The target was an FHA domain-containing protein from Gammaproteobacteria: MENKTYIIGRRGNIELFDKTTSSRHAELVVLNDQMYLTDLDSTNGTYLMDHGKRKRFKEGYINLEQTLSFGEHVCTVRELIARAEISH

The starting binder was a nanobody, numbered sequentially along its chain: QVQLQESGGGLVQPGGSLRLSCAASGFTLSDYQMSWVRQAPGEGREWVSVIAPATGRGYYVDSVKGRFTIARDNVKNTLYLLMDSLKSDDTAVYYCAKLEYYDQGKFSYYWGQGTQVTVSS

The predicted pose of the binder on its target:
């Protein structure tokens, strides 16, 4: 992974198309193998998904195996990073 | 038009402190990811710290956590690296870098000229 900062959202560097996702929903920082995610006071929140339960996620380190929700848009961290590298 | 000028390096003893500055012109510093990257003699470039544009929060590699602080002064359009508890392993040329995004996920880094930090007893 490249050491980059991404804006995740409907108008972000990692673009999400779900209407429940804010234009600038979260900020992801990649520094070597460290990944830190911060919710940018999104309208519908950011959540960590854990065995069928949603846990409100404000900020913290994440890893490739975790599953997140941005509003109602659910994806793994691995899928999120893959979108960033391809950009379509 | 984009220019980055590092300063504040020097010779310091182990345990000492330095403040590096990176004066930026041609762009607004807070709109971009800014980084400090270092290069020791005979080594590749190693990321040290990044400051995220949206939150303004600093992030650090493990080897400098708790010792270094990245900061920006938006009035002076200047990036800083405050270095405490310096070790001989911190000896390197320190560069500030601007992340530039282009269309379709392309990106590049714009680099300054660097400032030498030497930690030696």
């Amino acid at each position: 992974m490249e050491n980059k900062t991404y804006i995740i959202g409907r108008r972000g560097n990692i673009e999400l198309f779900d209407k429940t996702t804010s234009s600038r929903h979260a900020e992801l920082v990649v520094l070597n193998d460290q990944m830190y995610l911060t919710d940018l006071d999104s309208t519908n929140g950011t959540y960590l998904m854990d065995h069928g339960k949603r846990k409100r996620f404000k900020e913290g380190y994440i890893n490739l195996e975790q599953t997140l929700s941005f509003g109602e848009h659910v994806c793994t961290v691995r899928e999120l990073i893959a979108r960033a590298e391809i950009s379509h | 038009q984009v220019q980055l000028q590092e300063s504040g390096g020097g010779l310091v003893q182990p345990g000492g402190s330095l403040r590096l500055s990176c004066a930026a012109s041609g762009f607004t510093l807070s709109d971009y990811q800014m980084s400090w990257v270092r290069q020791a003699p005979g080594e590749g470039r190693e990321w040290v710290s990044v400051i995220a544009p949206a939150t303004g929060r600093g992030y650090y590699v493990d080897s400098v956590k708790g010792r270094f602080t990245i900061a920006r002064d938006n009035v002076k359009n200047t990036l800083y690296l405050l270095m405490d508890s310096l070790k001989s392993d911190d000896t390197a040329v320190y560069y500030c870098a601007k992340l530039e995004y282009y269309d379709q996920g392309k990106f590049s880094y714009y680099w300054g000229q660097g400032t030498q930090v030497t930690v030696s007893s």

All structures and outcomes described here were computed predictions, unverified by experiment.

The first design combined Q33R in CDR1, A52K in CDR2 and Y101D in CDR3, and was predicted to lose affinity. In the starting binder, Q33 and Y101 both lay against target K4 and hydrogen-bonded to target T5, while A52 rested on target E27. The variant could not be placed reliably, and no single mutation could be blamed. The start remained the incumbent, our best design so far.

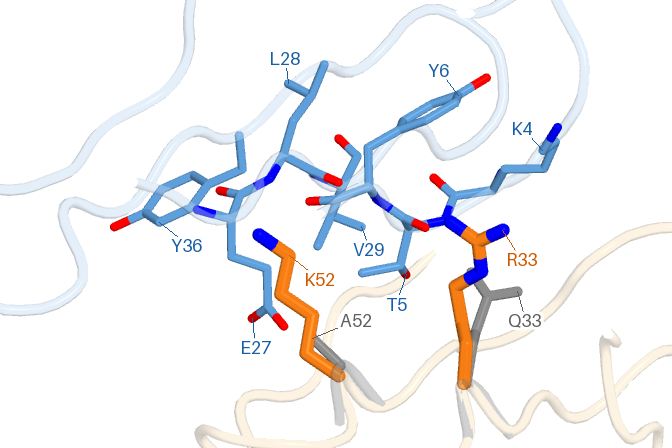
Q33R and A52K are overlaid on the earlier pose, with old side chains gray, new ones orange, and target residues, including K4, T5 and E27, blue. Throughout, dashed lines are the polar contacts of just the one model drawn; the text counts only contacts that most of the models share.

Binding was next modelled for A52K with Y109K, in CDR3, and the pair hurt it. Y109 had hydrogen-bonded to the backbone of target N3. A lysine near target E27 might sound attractive, but no dependable pose emerged, perhaps because it needed more room than alanine.

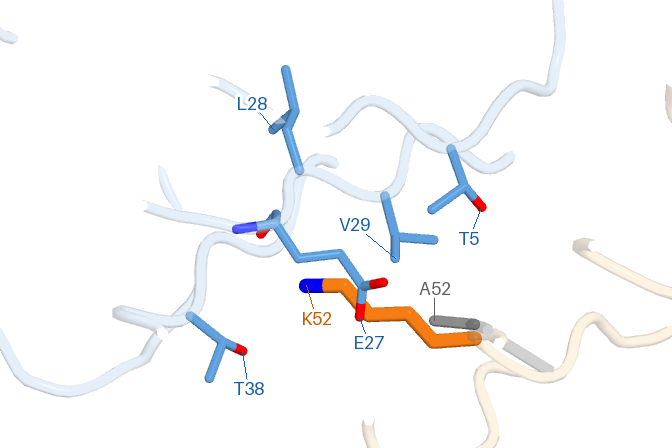
A52K is overlaid on the earlier pose near target T5, E27 and V29.

With D103G in place in CDR3, predicted binding was about the same as for the incumbent, which stayed. Neither residue made a lasting target contact, and a backbone hydrogen bond from binder Y60 to target Q34 disappeared at no apparent cost.

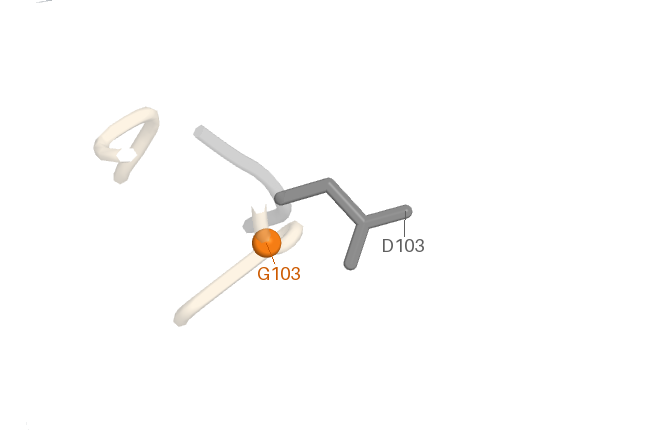
D103G is shown with no target residue close enough to draw.

The F107Q variant, also in CDR3, was expected to lose affinity. The phenylalanine ring had leaned on target E2 and K4. Glutamine gave no trustworthy pose, and may have been a poor substitute against the hydrocarbon stems of those side chains.

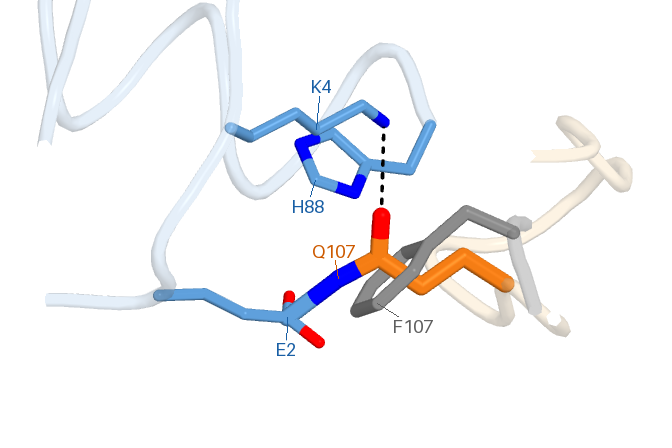
F107Q is shown with target E2, K4 and H88.

Binding was evaluated for Q33H, which hurt it in the prediction. The glutamine had hydrogen-bonded to both the backbone and side chain of T5, on a target strand. Histidine left the pose unresolved; plausibly, its rigid ring could not reproduce the bonds of a flexible amide.

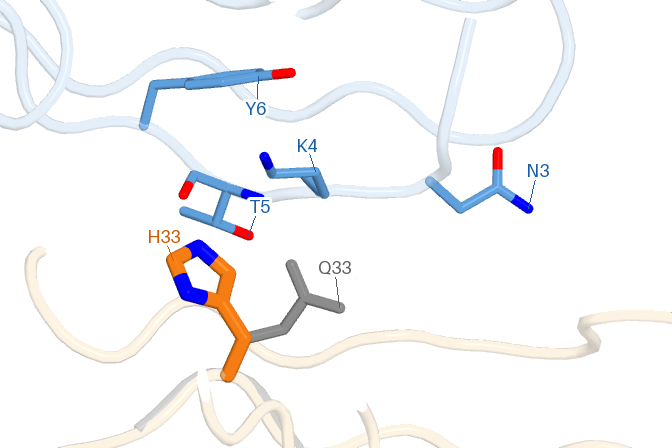
Q33H is overlaid on the earlier pose beside target K4 and T5.

With A54K in CDR2, modelled binding was weaker than for the incumbent. Alanine had nestled against target E27 and L40, its backbone hydrogen-bonding to that glutamate. Lysine yielded no settled complex, suggesting that fit mattered more here than complementary charge.

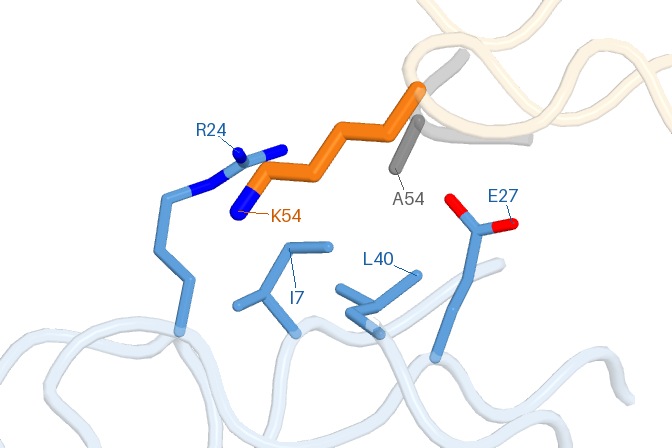
A54K is overlaid on the earlier pose among target R24, E27 and L40.

The variant carrying Q33Y and F107Y was predicted to lose affinity. It altered both the amide bonded to target T5 and the ring against target E2 and K4. Without a reliable pose the cause stayed open, though every replacement of Q33 so far had accompanied a loss.

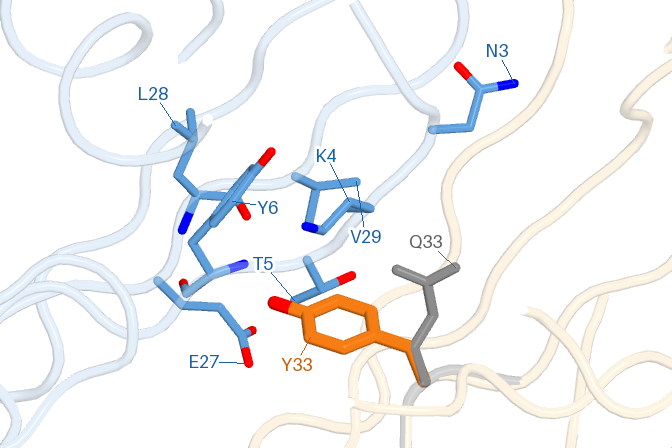
Q33Y is overlaid on the earlier pose near target K4, T5 and E27.

Binding was computed for Y101E, which helped it. Tyrosine had rested on target K4 and N13 and bonded to the backbone of target T5. Glutamate instead formed a salt bridge with that lysine and a hydrogen bond with that asparagine, a plausible source of the gain. Elsewhere, binder D62 replaced Y60 as a partner of target Q34, and binder P53 eased off target T5. This design became the incumbent.

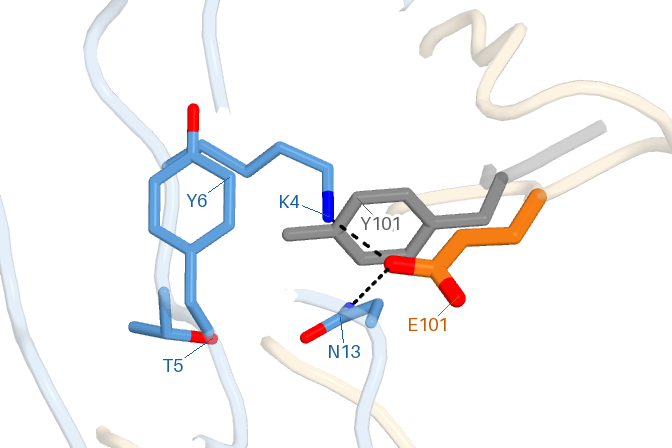
Y101E is shown with target K4, T5 and N13.

With E101N and D103G in place, predicted binding was about the same as for the incumbent, so neither was kept. N101 gave up the salt bridge and only grazed target N13, while G103 found no steady partner. Binder P53 and T55 settled against target T5 and E27, respectively, and binder D62 lost its bond. The salt bridge therefore seemed replaceable.

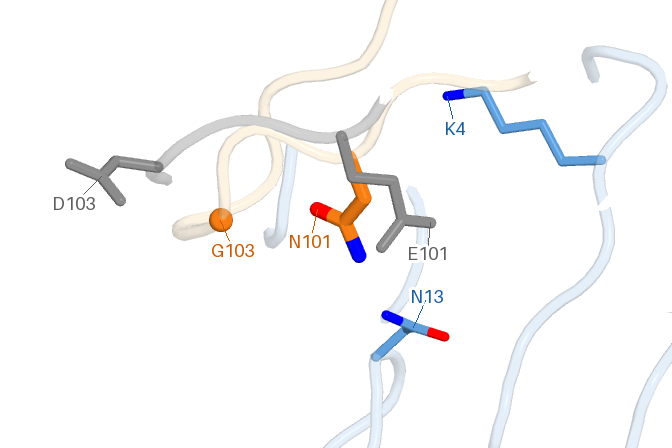
E101N and D103G are shown with target K4 and N13.

The variant combining E101N, D103G and F107S was predicted to gain affinity, and became the incumbent. Only F107S separated it from the previous design, so serine earned the credit in this background. Where phenylalanine had simply lain against target E2 and K4, serine hydrogen-bonded to both and added a bond from its backbone to E2. N101 had no steady contact, and G103 brushed target S87 and H88. Meanwhile binder Y102 engaged target Y6, N13 and the T5 backbone. Since glutamine at 107 had fared worse, serine's small size may have let the loop rearrange.

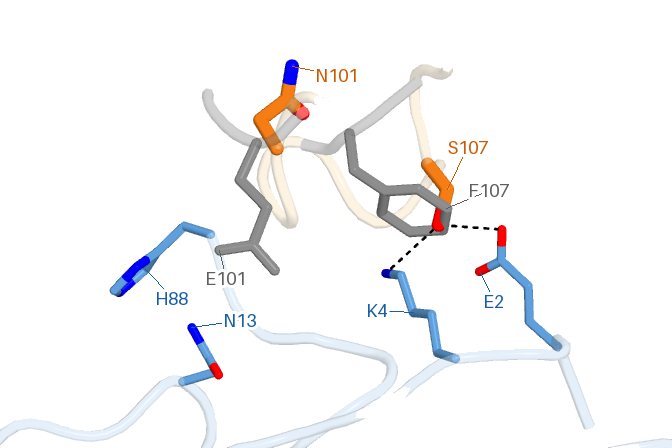
F107S and E101N are shown with target E2, K4 and N13.

Binding was modelled for N101Y with Q104G, both in CDR3, and the pair hurt it. The restored Y101 reclaimed target N13 and the T5 backbone, and G104 bonded through its backbone to target S87, which glutamine had only skimmed. But binder Y102 lost its hold on target T5, Y6 and N13. The two tyrosines apparently competed for one site, although the glycine could also have contributed.

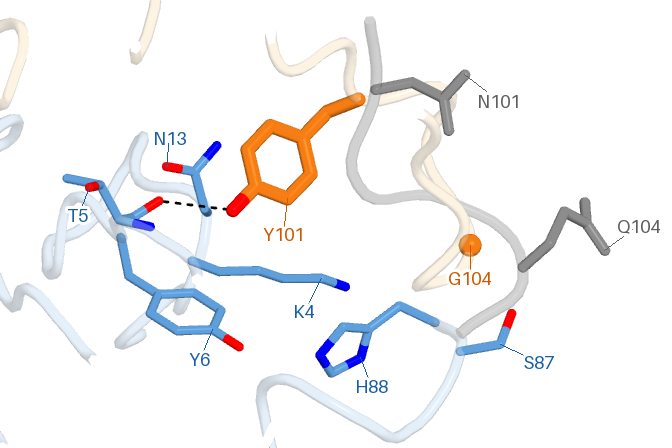
N101Y and Q104G are shown with target T5, N13 and S87.

With P53Y in CDR2 and S107Q in place, predicted binding was far weaker than for the incumbent. Proline had sat lightly against target T5 and E27, and serine had bonded to target E2 and K4. No credible pose was found. Both replacements were larger, so crowding was a reasonable guess.

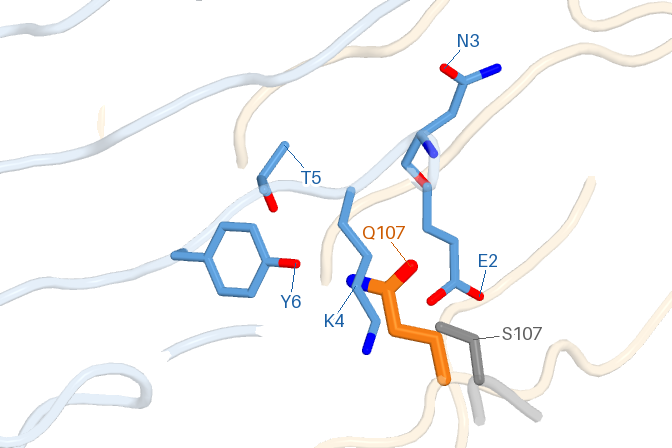
S107Q is overlaid on the earlier pose beside target E2 and K4.

The G103S and S107W variant was expected to lose a great deal of affinity. Glycine had lain at the edge of target S87 and H88, and S107 had bonded to target E2 and K4. The new contacts were uncertain, but a bulky indole, a less flexible backbone, or both might have disturbed the loop.

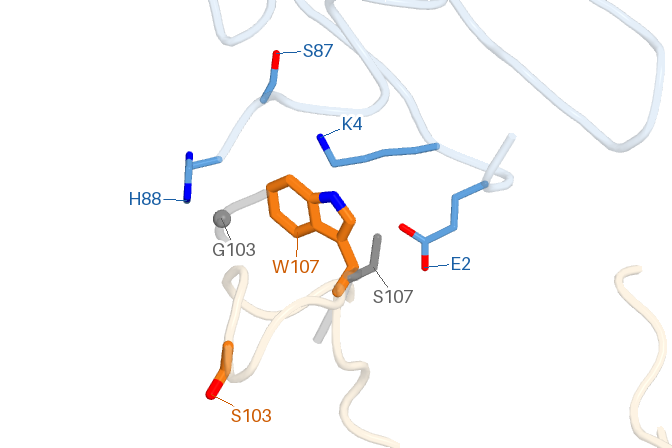
S107W and G103S are shown with target E2, K4, S87 and H88.

Binding was computed for R57L in CDR2, which hurt it. Arginine had formed a salt bridge with E59 on a target strand, whereas leucine scarcely reached it. A purely hydrophobic side chain probably made a poor neighbour for that carboxylate.

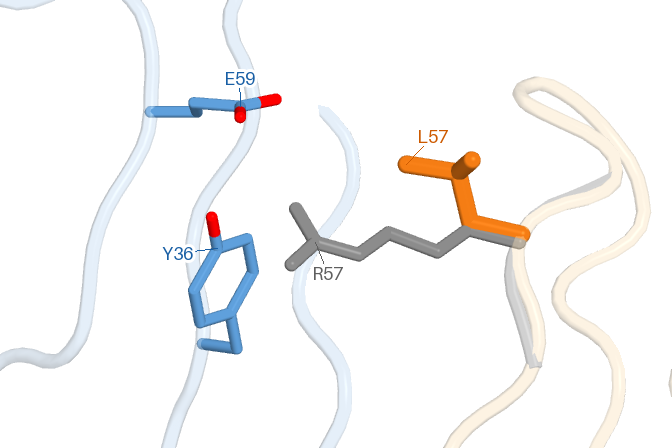
R57L is shown with target Y36 and E59.

With Q104N and K106D in CDR3, predicted binding was stronger than for the incumbent, and both were carried forward. Position 104 shifted its glancing contact from target S87 and H88 to target E2 and K4, while 106 had no steady partner before or after. Around them, new hydrogen bonds joined binder Q33 to the target N3 backbone, binder Y102 to target N13, and the binder G103 backbone to target K4, although S107 let go of target E2. The benefit looked indirect and could not be assigned to either mutation.

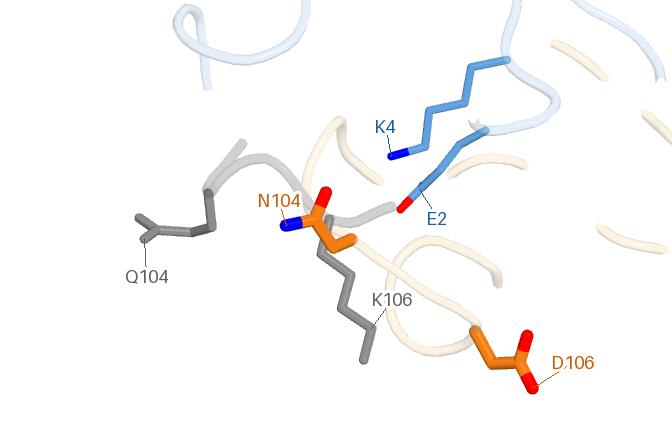
Q104N and K106D are shown near target E2 and K4, with the old binder overlaid on the new pose.

The A52L and Y102L variant was predicted to lose affinity sharply. A52 had fitted against target E27, and Y102 had spread across target K4, T5, Y6 and N13. No reliable pose remained. Leucine may have been too large at the first site, and lacked tyrosine's flat ring and hydroxyl at the second.

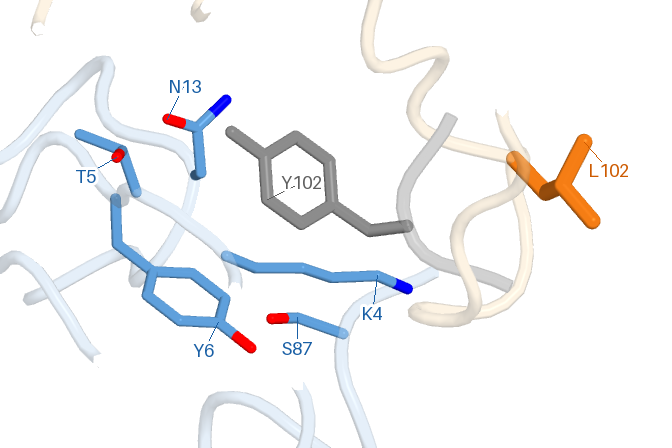
Y102L is overlaid on the earlier pose among target K4, T5, Y6 and N13.

Binding was modelled for Q33Y with G103R, which hurt it severely. Q33 had been bonding to target N3 and T5, and the G103 backbone to target K4. The variant could not be positioned with confidence; either large side chain might have obstructed this close approach.

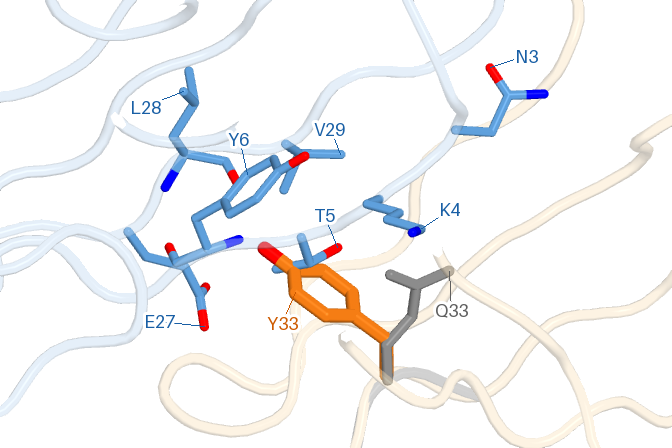
Q33Y is overlaid on the earlier pose near target N3, K4 and T5.

With R57H and N104L in place, predicted binding was stronger than for the incumbent, and both were kept. Histidine surrendered arginine's salt bridge to target E59 and hydrogen bond to target T38, keeping only a faint touch on E59. Leucine lay against target E2, which asparagine had merely brushed. Binder Y109 gained contact with target K4, while binder T55 lost its packing on target E27. Better CDR3 packing may have outweighed the losses, but neither mutation was tested alone.

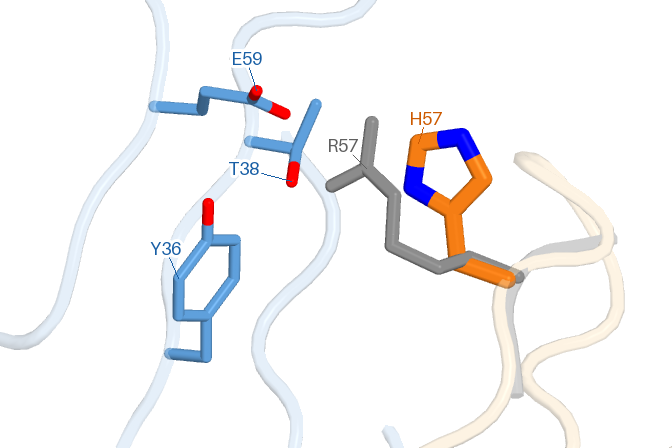
R57H is shown with target Y36, T38 and E59.

That design was the best overall, with a confidently modelled interface and far better predicted binding than the start. It carried R57H, Y101N, D103G, Q104L, K106D and F107S: QVQLQESGGGLVQPGGSLRLSCAASGFTLSDYQMSWVRQAPGEGREWVSVIAPATGHGYYVDSVKGRFTIARDNVKNTLYLLMDSLKSDDTAVYYCAKLENYGLGDSSYYWGQGTQVTVSS

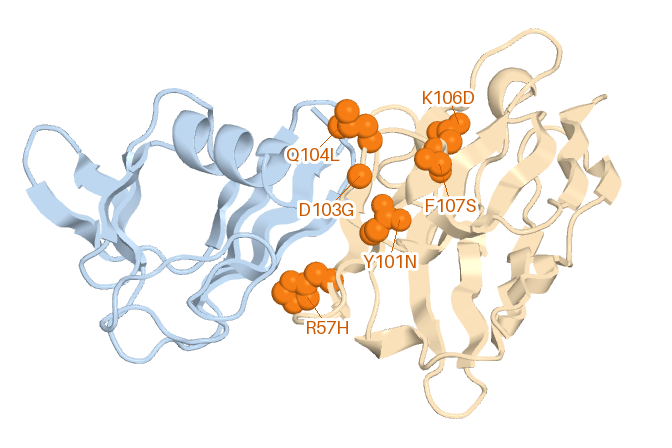
The final complex is shown with the target pale blue, the binder pale orange, and side chains differing from the start as orange spheres.

So what did this target want? The predictions favored a binder that gripped the target's N-terminal stretch, E2 through Y6, with glutamine at 33 and tyrosines at 102 and 109, all combining packing with hydrogen bonds to the target backbone. In CDR3 they favored serine at 107, in the company of asparagine at 101, glycine at 103, leucine at 104 and aspartate at 106. Around target E27 they favored compact residues, binder A52, A54 and T55, while binder Y59 and V61 covered target V29, Y36 and L31. At 57, arginine beat leucine, yet the best design did without its salt bridge. The predictions argued against replacing Q33, putting lysine at 54 and, on the evidence of combined mutations, adding bulk at 52, 53, 103 or 107 or a rival tyrosine at 101.